# A nanobody against lysyl-tRNA synthetase

The target is lysyl-tRNA synthetase from Rhodococcus wratislaviensis, possibly just one domain of it.

Target sequence: MPKQTIVQYLDDLDGAELPDTTEPVLLGYEGTTYKLYLSDANQKKLATAVEKFIKDAETVSPAPARAGAVGSKSDAQNLVEQKGHTFAEVKKWALDKGTFKTAKGEPISDTAPRLSSEVWEQFADEHNL

Starting nanobody, numbered sequentially: QVQLQESGGGLVQAGGSLRLSCTYSGQTDSRFLIGWFRQAPGKERETVATIRWDLGPTQYADAVKGRFTISRDNAKDTVYLEMNSLKPEDTAVYYCASVRRLGSVTFEYNWGQGTQVTVSS

Predicted structure:
């Protein structure tokens, strides 16, 4: 009873509540990458604070600006799924529509384990996402 | 295990003042916030004022800005809420809580027992 675990988005600097759509900022320092949840205002404060130091600095290998993974879902797929649509739902829609083709010009398979970004983009367009 | 004890609640007339105190004890790591929360009858518990534990910044609910002040005395392991210009809508049970980070967006709230504040018109 005296303990409670809450899933919550809080600004790492000042504890302010953030929208549950907030994406983290990645900050690299001394070989460590930190994940920070920050308001727009505090993101700007961070950028301003580091600007003088990195202005002319040599860039060493790309670091992700936001949390993500190699082989991650497309932006369209992420948007569609964020709005509550499932892979199975979108696949059924694509198969019923019957207009999508593989790179070789063949109809997509009902057993396909993935859908092209074109499928996700058109689904988003037709559902006003 | 974190223990928290609130005190200082009571009955006060509108426009009056109260000071709430919360003593805390027990070892905790990953300290994130400490602060005051309140729950009026029939309403959800809401944030009143917090201190970002090691960094210092404070946050206030819009409804209490300019009237309430949170402060901390580390020598006494105590956090305070000074409440001025009290209004009947400030009537609630006030809880102290220590908040610990468990993960990126997962937090553990350790609640005190609560102290009643009643503001009469």
């Amino acid at each position: 009873m005296p303990k409670q675990t809450i899933v919550q988005y809080l600004d790492d600097l000042d504890g302010a509540e953030l929208p549950d759509t907030t994406e983290p900022v990645l900050l690299g320092y001394e070989g460590t990458t930190y994940k920070l949840y920050l308001s727009d205002a505090n993101q700007k404060k961070l950028a301003t604070a580091v600007e003088k130091f990195i202005k002319d600095a040599e860039t060493v290998s790309p670091a992700p600006a936001r949390a993500g993974a190699v082989g991650s879902k497309s932006d369209a797929q992420n948007l569609v799924e964020q709005k509550g649509h499932t892979f199975a739902e979108v696949k059924k829609w694509a198969l019923d529509k019957g207009t999508f083709k593989t790179a070789k010009g063949e109809p997509i398979s009902d057993t396909a384990p993935r859908l092209s970004s074109e499928v996700w983009e058109q689904f988003a367009d037709e559902h006003n996402l | 295990q974190v223990q928290l004890q609130e005190s200082g609640g009571g009955l006060v007339q509108a426009g009056g003042s109260l000071r709430l105190s919360c003593t805390y004890s027990g070892q905790t790591d990953s300290r994130f916030l400490i602060g005051w929360f309140r729950q009026a009858p029939g309403k959800e518990r809401e944030t009143v004022a917090t201190i970002r534990w090691d960094l210092g910044p404070t946050q206030y609910a819009d409804a209490v800005k300019g009237r309430f002040t949170i402060s901390r005395d580390n020598a006494k392991d105590t956090v305070y809420l000074e409440m001025n210009s009290l209004k009947p809508e400030d009537t609630a049970v006030y809880y102290c809580a220590s908040v610990r980070r468990l993960g990126s967006v997962t937090f553990e709230y350790n609640w005190g027992q609560g102290t009643q504040v009643t503001v009469s018109s």

Every structure and binding outcome here is predicted, not measured.

## CDR3 and the target's D12–G15 loop

The first variant pairs G103→D with F107→Y in the nanobody, and is predicted to stick about as tightly as the starting design, which remains the baseline. Position 103 has no lasting contact before or after. Y107, like F107, hydrogen-bonds backbone to backbone with the target's I6 and rests against Q8 and L10, so the added hydroxyl seems tolerated.

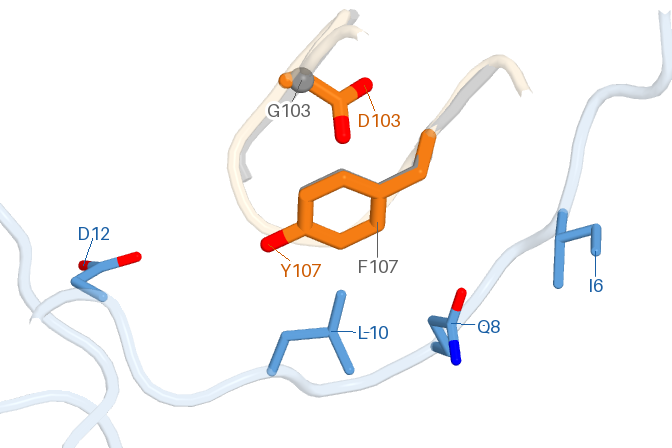
F107→Y and G103→D near the target's I6, Q8, L10 and D12, with old side chains gray, new ones orange and target residues blue. Each close-up shows one of several predicted models, with close polar atoms joined by dashes; the text counts only contacts that most of the models share.

L55→S with R101→Q is expected to weaken the complex greatly. The variant has no reliable modelled placement, so only the old contacts can guide us: L55 lies against the target's L13, and R101 forms a salt bridge with its D12. Losing the hydrophobic contact, the charge pair or both could explain the result.

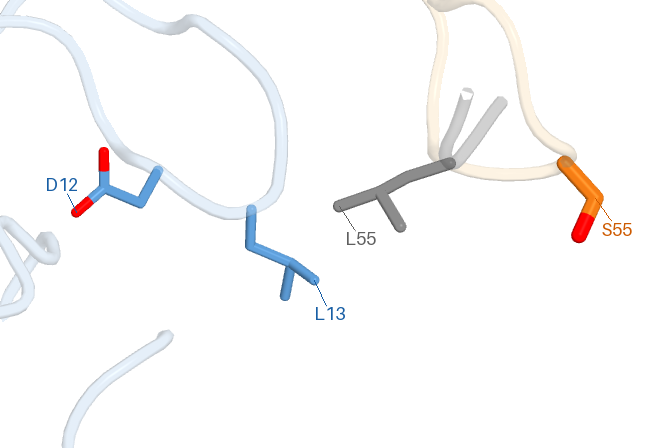
L55→S, overlaid on the earlier pose, near the target's D12 and L13.

The binder with R31→I and P57→F is predicted to outbind the baseline, and replaces it. Position 31 stays out of steady contact. P57 meets only the target's D14, whereas F57 also reaches L13. Covering that leucine is a plausible benefit, though the two mutations are not tested separately.

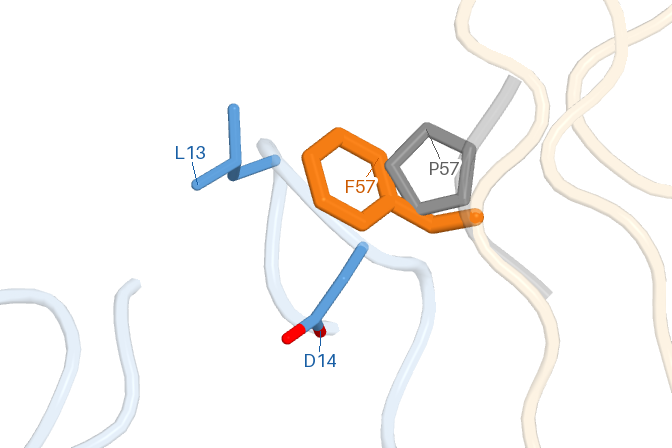
P57→F beside the target's L13 and D14.

The L33→K, R101→K mutant should bind more avidly than the baseline, and both mutations are carried forward as well. L33 rests against the target's G15, while K33 hydrogen-bonds to its backbone, and the binder's F32 now meets G15 too. K101 keeps the salt bridge to the target's D12. Lysines may suit this acidic loop, but neither can take sole credit.

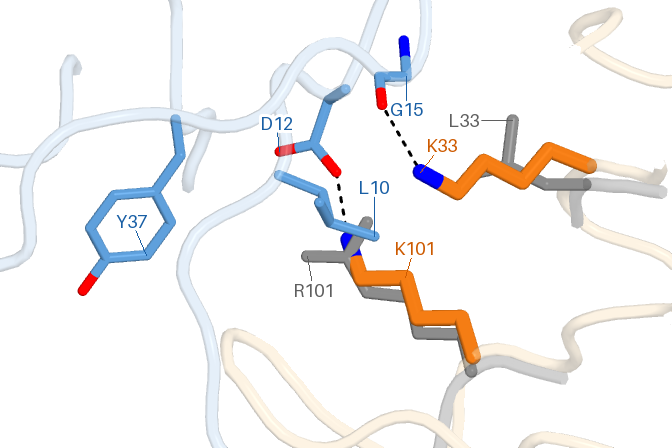
L33→K and R101→K with the target's L10, D12, G15 and Y37.

## Around the binder's Y109 and CDR2

T106→A with Y109→F is worth a look, because it impairs predicted binding. Position 106 only grazes the target in either form. F109 keeps the backbone hydrogen bond to the target's Q4 and the packing against I6 and Q8, but loses tyrosine's hydrogen bond to Q8. The missing hydroxyl is the likeliest cause.

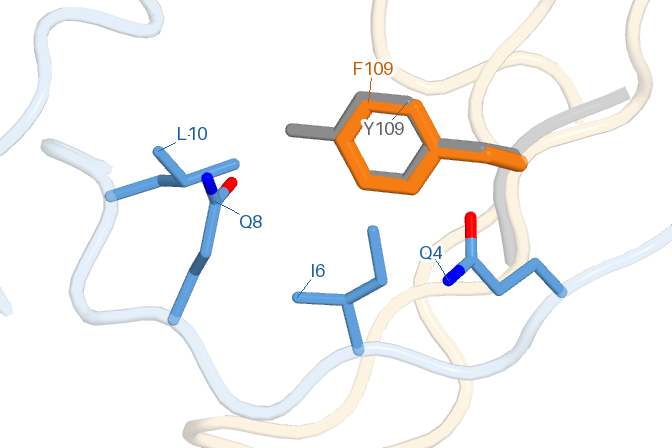
Y109→F among the target's Q4, I6, Q8 and L10.

Put simply, R52→E with F57→Y makes the binder stick less tightly in the model. R52 hydrogen-bonds to the backbone of the target's D12 and L13 and lies along L13 and D14. E52 retains only the D14 contact, and the binder's L55 loses touch with L13, while Y57 keeps the contacts of F57. Glutamate probably does the harm, since it cannot donate those bonds and brings negative charge to an acidic loop.

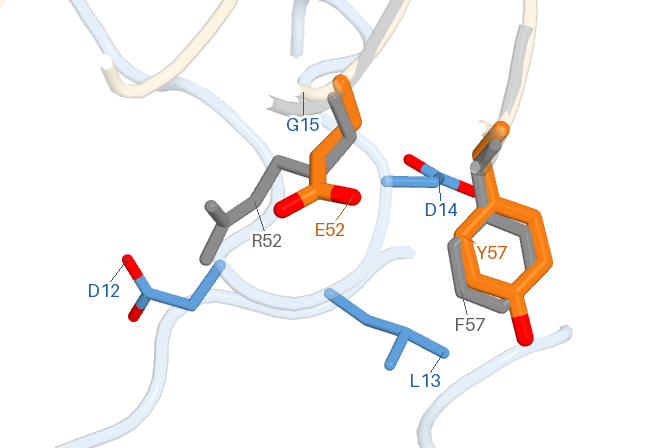
R52→E and F57→Y beside the target's D12 through G15.

L55→I with S104→G is expected to weaken the complex. I55 only brushes the target's L13, and G104 does little more at its Y37, where leucine and serine had sat snugly. The binder's R52 also loses its bond to the L13 backbone, and Y109 its packing against the target's Q8. A looser fit at either mutated site could be responsible.

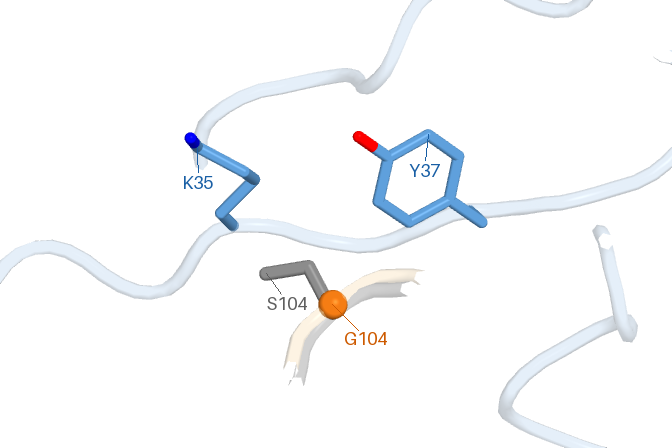
S104→G near the target's K35 and Y37.

The binder with F32→L and Y109→R is predicted to fall far short of the baseline, and settles into no trustworthy pose. In the baseline, F32 covers the target's L10 and G15, while Y109 lies against I6 and Q8. Removing both aromatic rings may strip away too much packing surface.

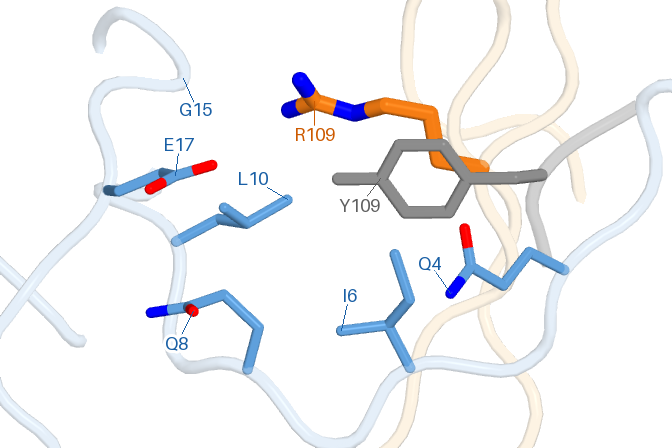
Y109→R with the target's Q4, I6, Q8, L10, G15 and E17.

## Along the CDR3 strand

The T28→I, V105→I mutant should bind much as the baseline does, and is not adopted. Position 28 makes no steady contact either way. I105 preserves valine's backbone hydrogen bond to the target's Q8 and its contacts with Y9 and Y37, and also reaches V7. There seems to be room for the extra carbon, but no evident reward.

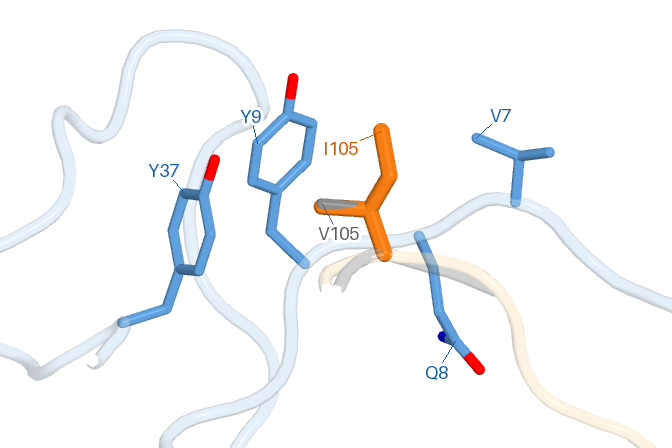
V105→I against the target's V7, Q8, Y9 and Y37.

F57→L with Y109→P deserves a look, because it severely impairs predicted binding. No dependable pose emerges. Y109 pairs its backbone with the target's Q4, and proline, which lacks an amide hydrogen and kinks strands, would likely disrupt that pairing and forfeit the bond to Q8. Any effect of L57 near the target's L13 cannot be separated out.

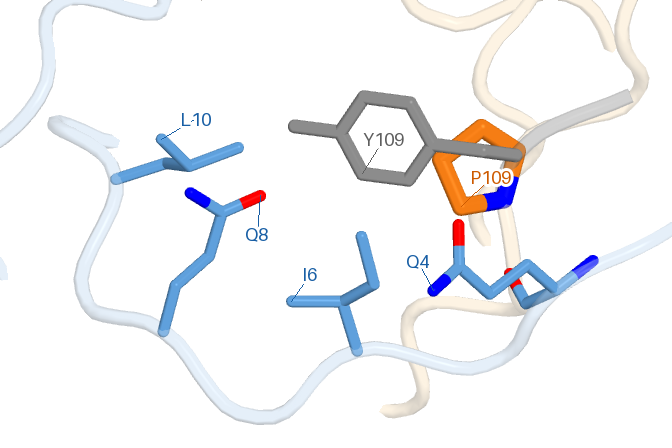
Y109→P, overlaid on the earlier pose, near the target's Q4, I6, Q8 and L10.

In short, L55→I with E108→H makes the binder stick far less tightly in the prediction. H108 touches the target's K3 and Q4, but the salt bridge from E108 to K3 is gone. This time I55 keeps its contact with the target's L13. The lost charge pair is the natural suspect, although I55 appears in an earlier setback too and may contribute.

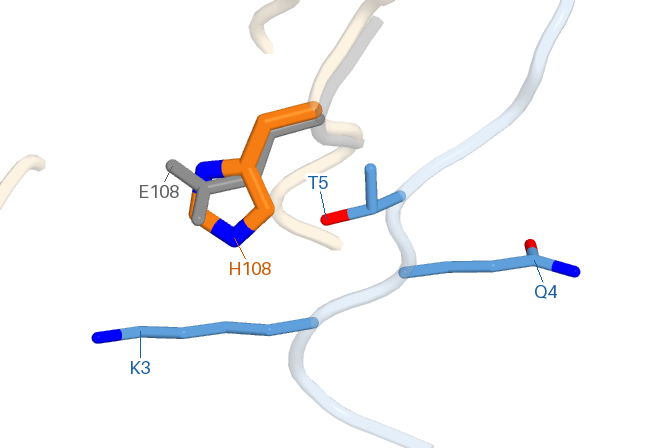
E108→H near the target's K3, Q4 and T5, with the old binder overlaid on the new pose.

Note that S104→N with E108→N is expected to weaken the complex drastically. The variant cannot be placed with confidence. Neutral asparagine cannot reproduce the salt bridge to the target's K3, which again suggests that charge matters at 108. N104 might also crowd the target's Y37, where the smaller serine fits.

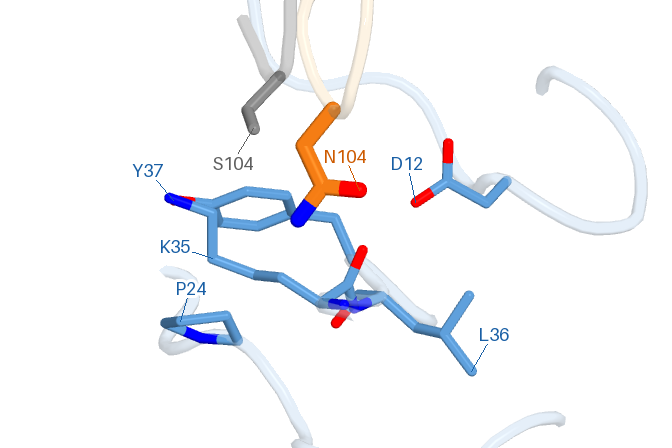
S104→N, overlaid on the earlier pose, with the target's D12, P24, K35, L36 and Y37.

## Side chains facing the target's L10 and L13

The binder with F57→I and F107→Y roughly matches the baseline in predicted binding, so the baseline stands. I57 still meets the target's L13 and D14, and Y107 again keeps the contacts with I6, Q8 and L10. Position 57 therefore seems to need hydrophobic reach more than an aromatic ring.

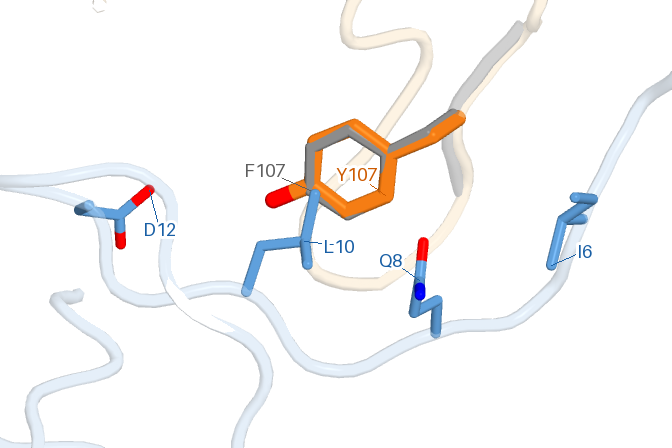
F107→Y beside the target's I6, Q8, L10 and D12.

The R52→Y, S104→I mutant should bind far less avidly than the baseline. No credible pose is found. Tyrosine lacks arginine's charge and is unlikely to copy its bonds to the backbone of the target's D12 and L13, while isoleucine may be too bulky beside the target's Y37. Either could be at fault.

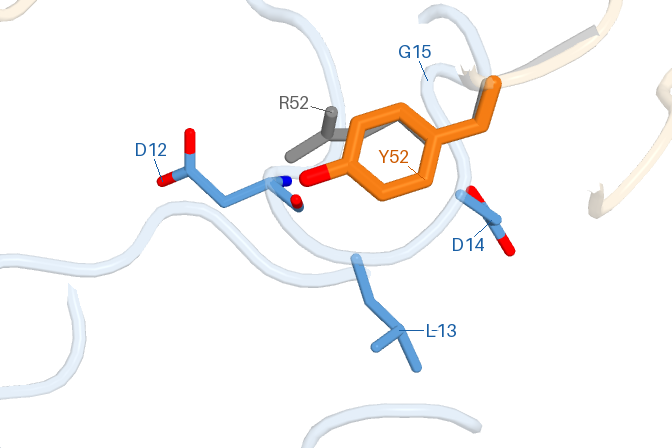
R52→Y, overlaid on the earlier pose, near the target's D12 through G15.

F32→I with V105→I merits a look, because it reduces predicted binding. I32 only skims the target's L10 and leaves G15, and the binder's R52 stops lying against the target's L13. I105 makes the same contacts as in its earlier, neutral variant, which points to the loss of the F32 ring as the probable cause.

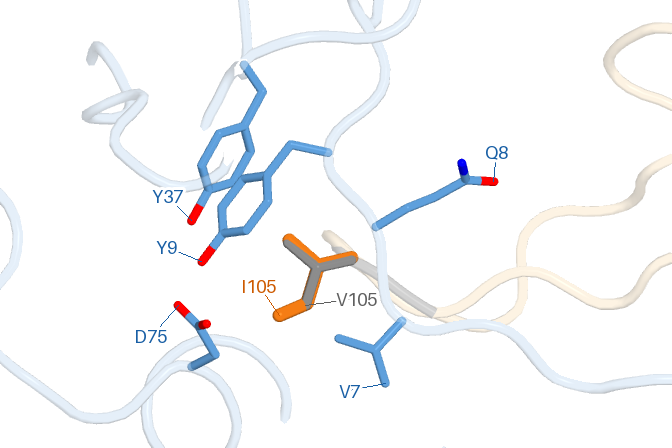
V105→I with the target's V7, Q8, Y9, Y37 and D75, with the old binder overlaid on the new pose.

## The interface as a whole

The best design carries R31→I, L33→K, P57→F and R101→K. It is predicted to bind far better than the start, with moderate confidence in the modelled interface.

Final sequence: QVQLQESGGGLVQAGGSLRLSCTYSGQTDSIFKIGWFRQAPGKERETVATIRWDLGFTQYADAVKGRFTISRDNAKDTVYLEMNSLKPEDTAVYYCASVRKLGSVTFEYNWGQGTQVTVSS

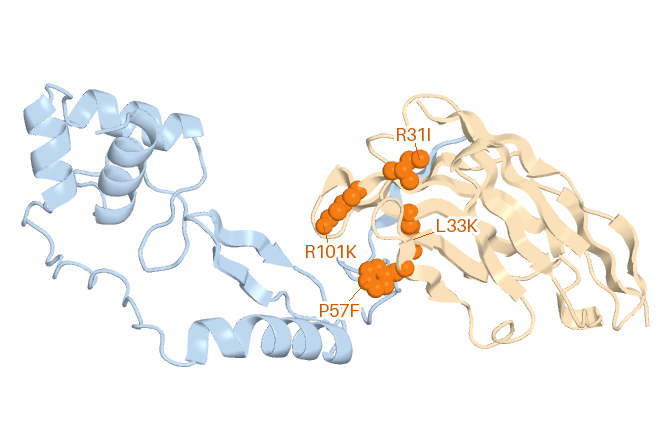
The final complex, with the target pale blue, the binder pale orange and side chains that differ from the start as orange spheres.

The predictions favor a binder that pairs with the target's N-terminal strand, using the backbones of V105, F107, Y109 and W111 to meet the target's Q8, I6, Q4 and P2. Along this stretch they favor an acidic residue at 108 for the target's K3, tyrosine at 109 for its Q8, and a small serine at 104 beside its Y37. Valine or isoleucine serves at 105, and phenylalanine or tyrosine at 107.

At the target's acidic loop, they favor arginine at 52 and lysine at 33 as donors to the backbone, and a positive charge at 101 for D12. Hydrophobic cover comes from F32 over the target's L10, and from L55 and phenylalanine or isoleucine at 57 over its L13.

Because mutations come in pairs, these individual preferences are inferences. With that caution, the predictions argue against proline in the paired strand, neutralizing 101 or 108, replacing R52 or L55, changing the size of 104, and giving up the aromatic rings at 32 and 109.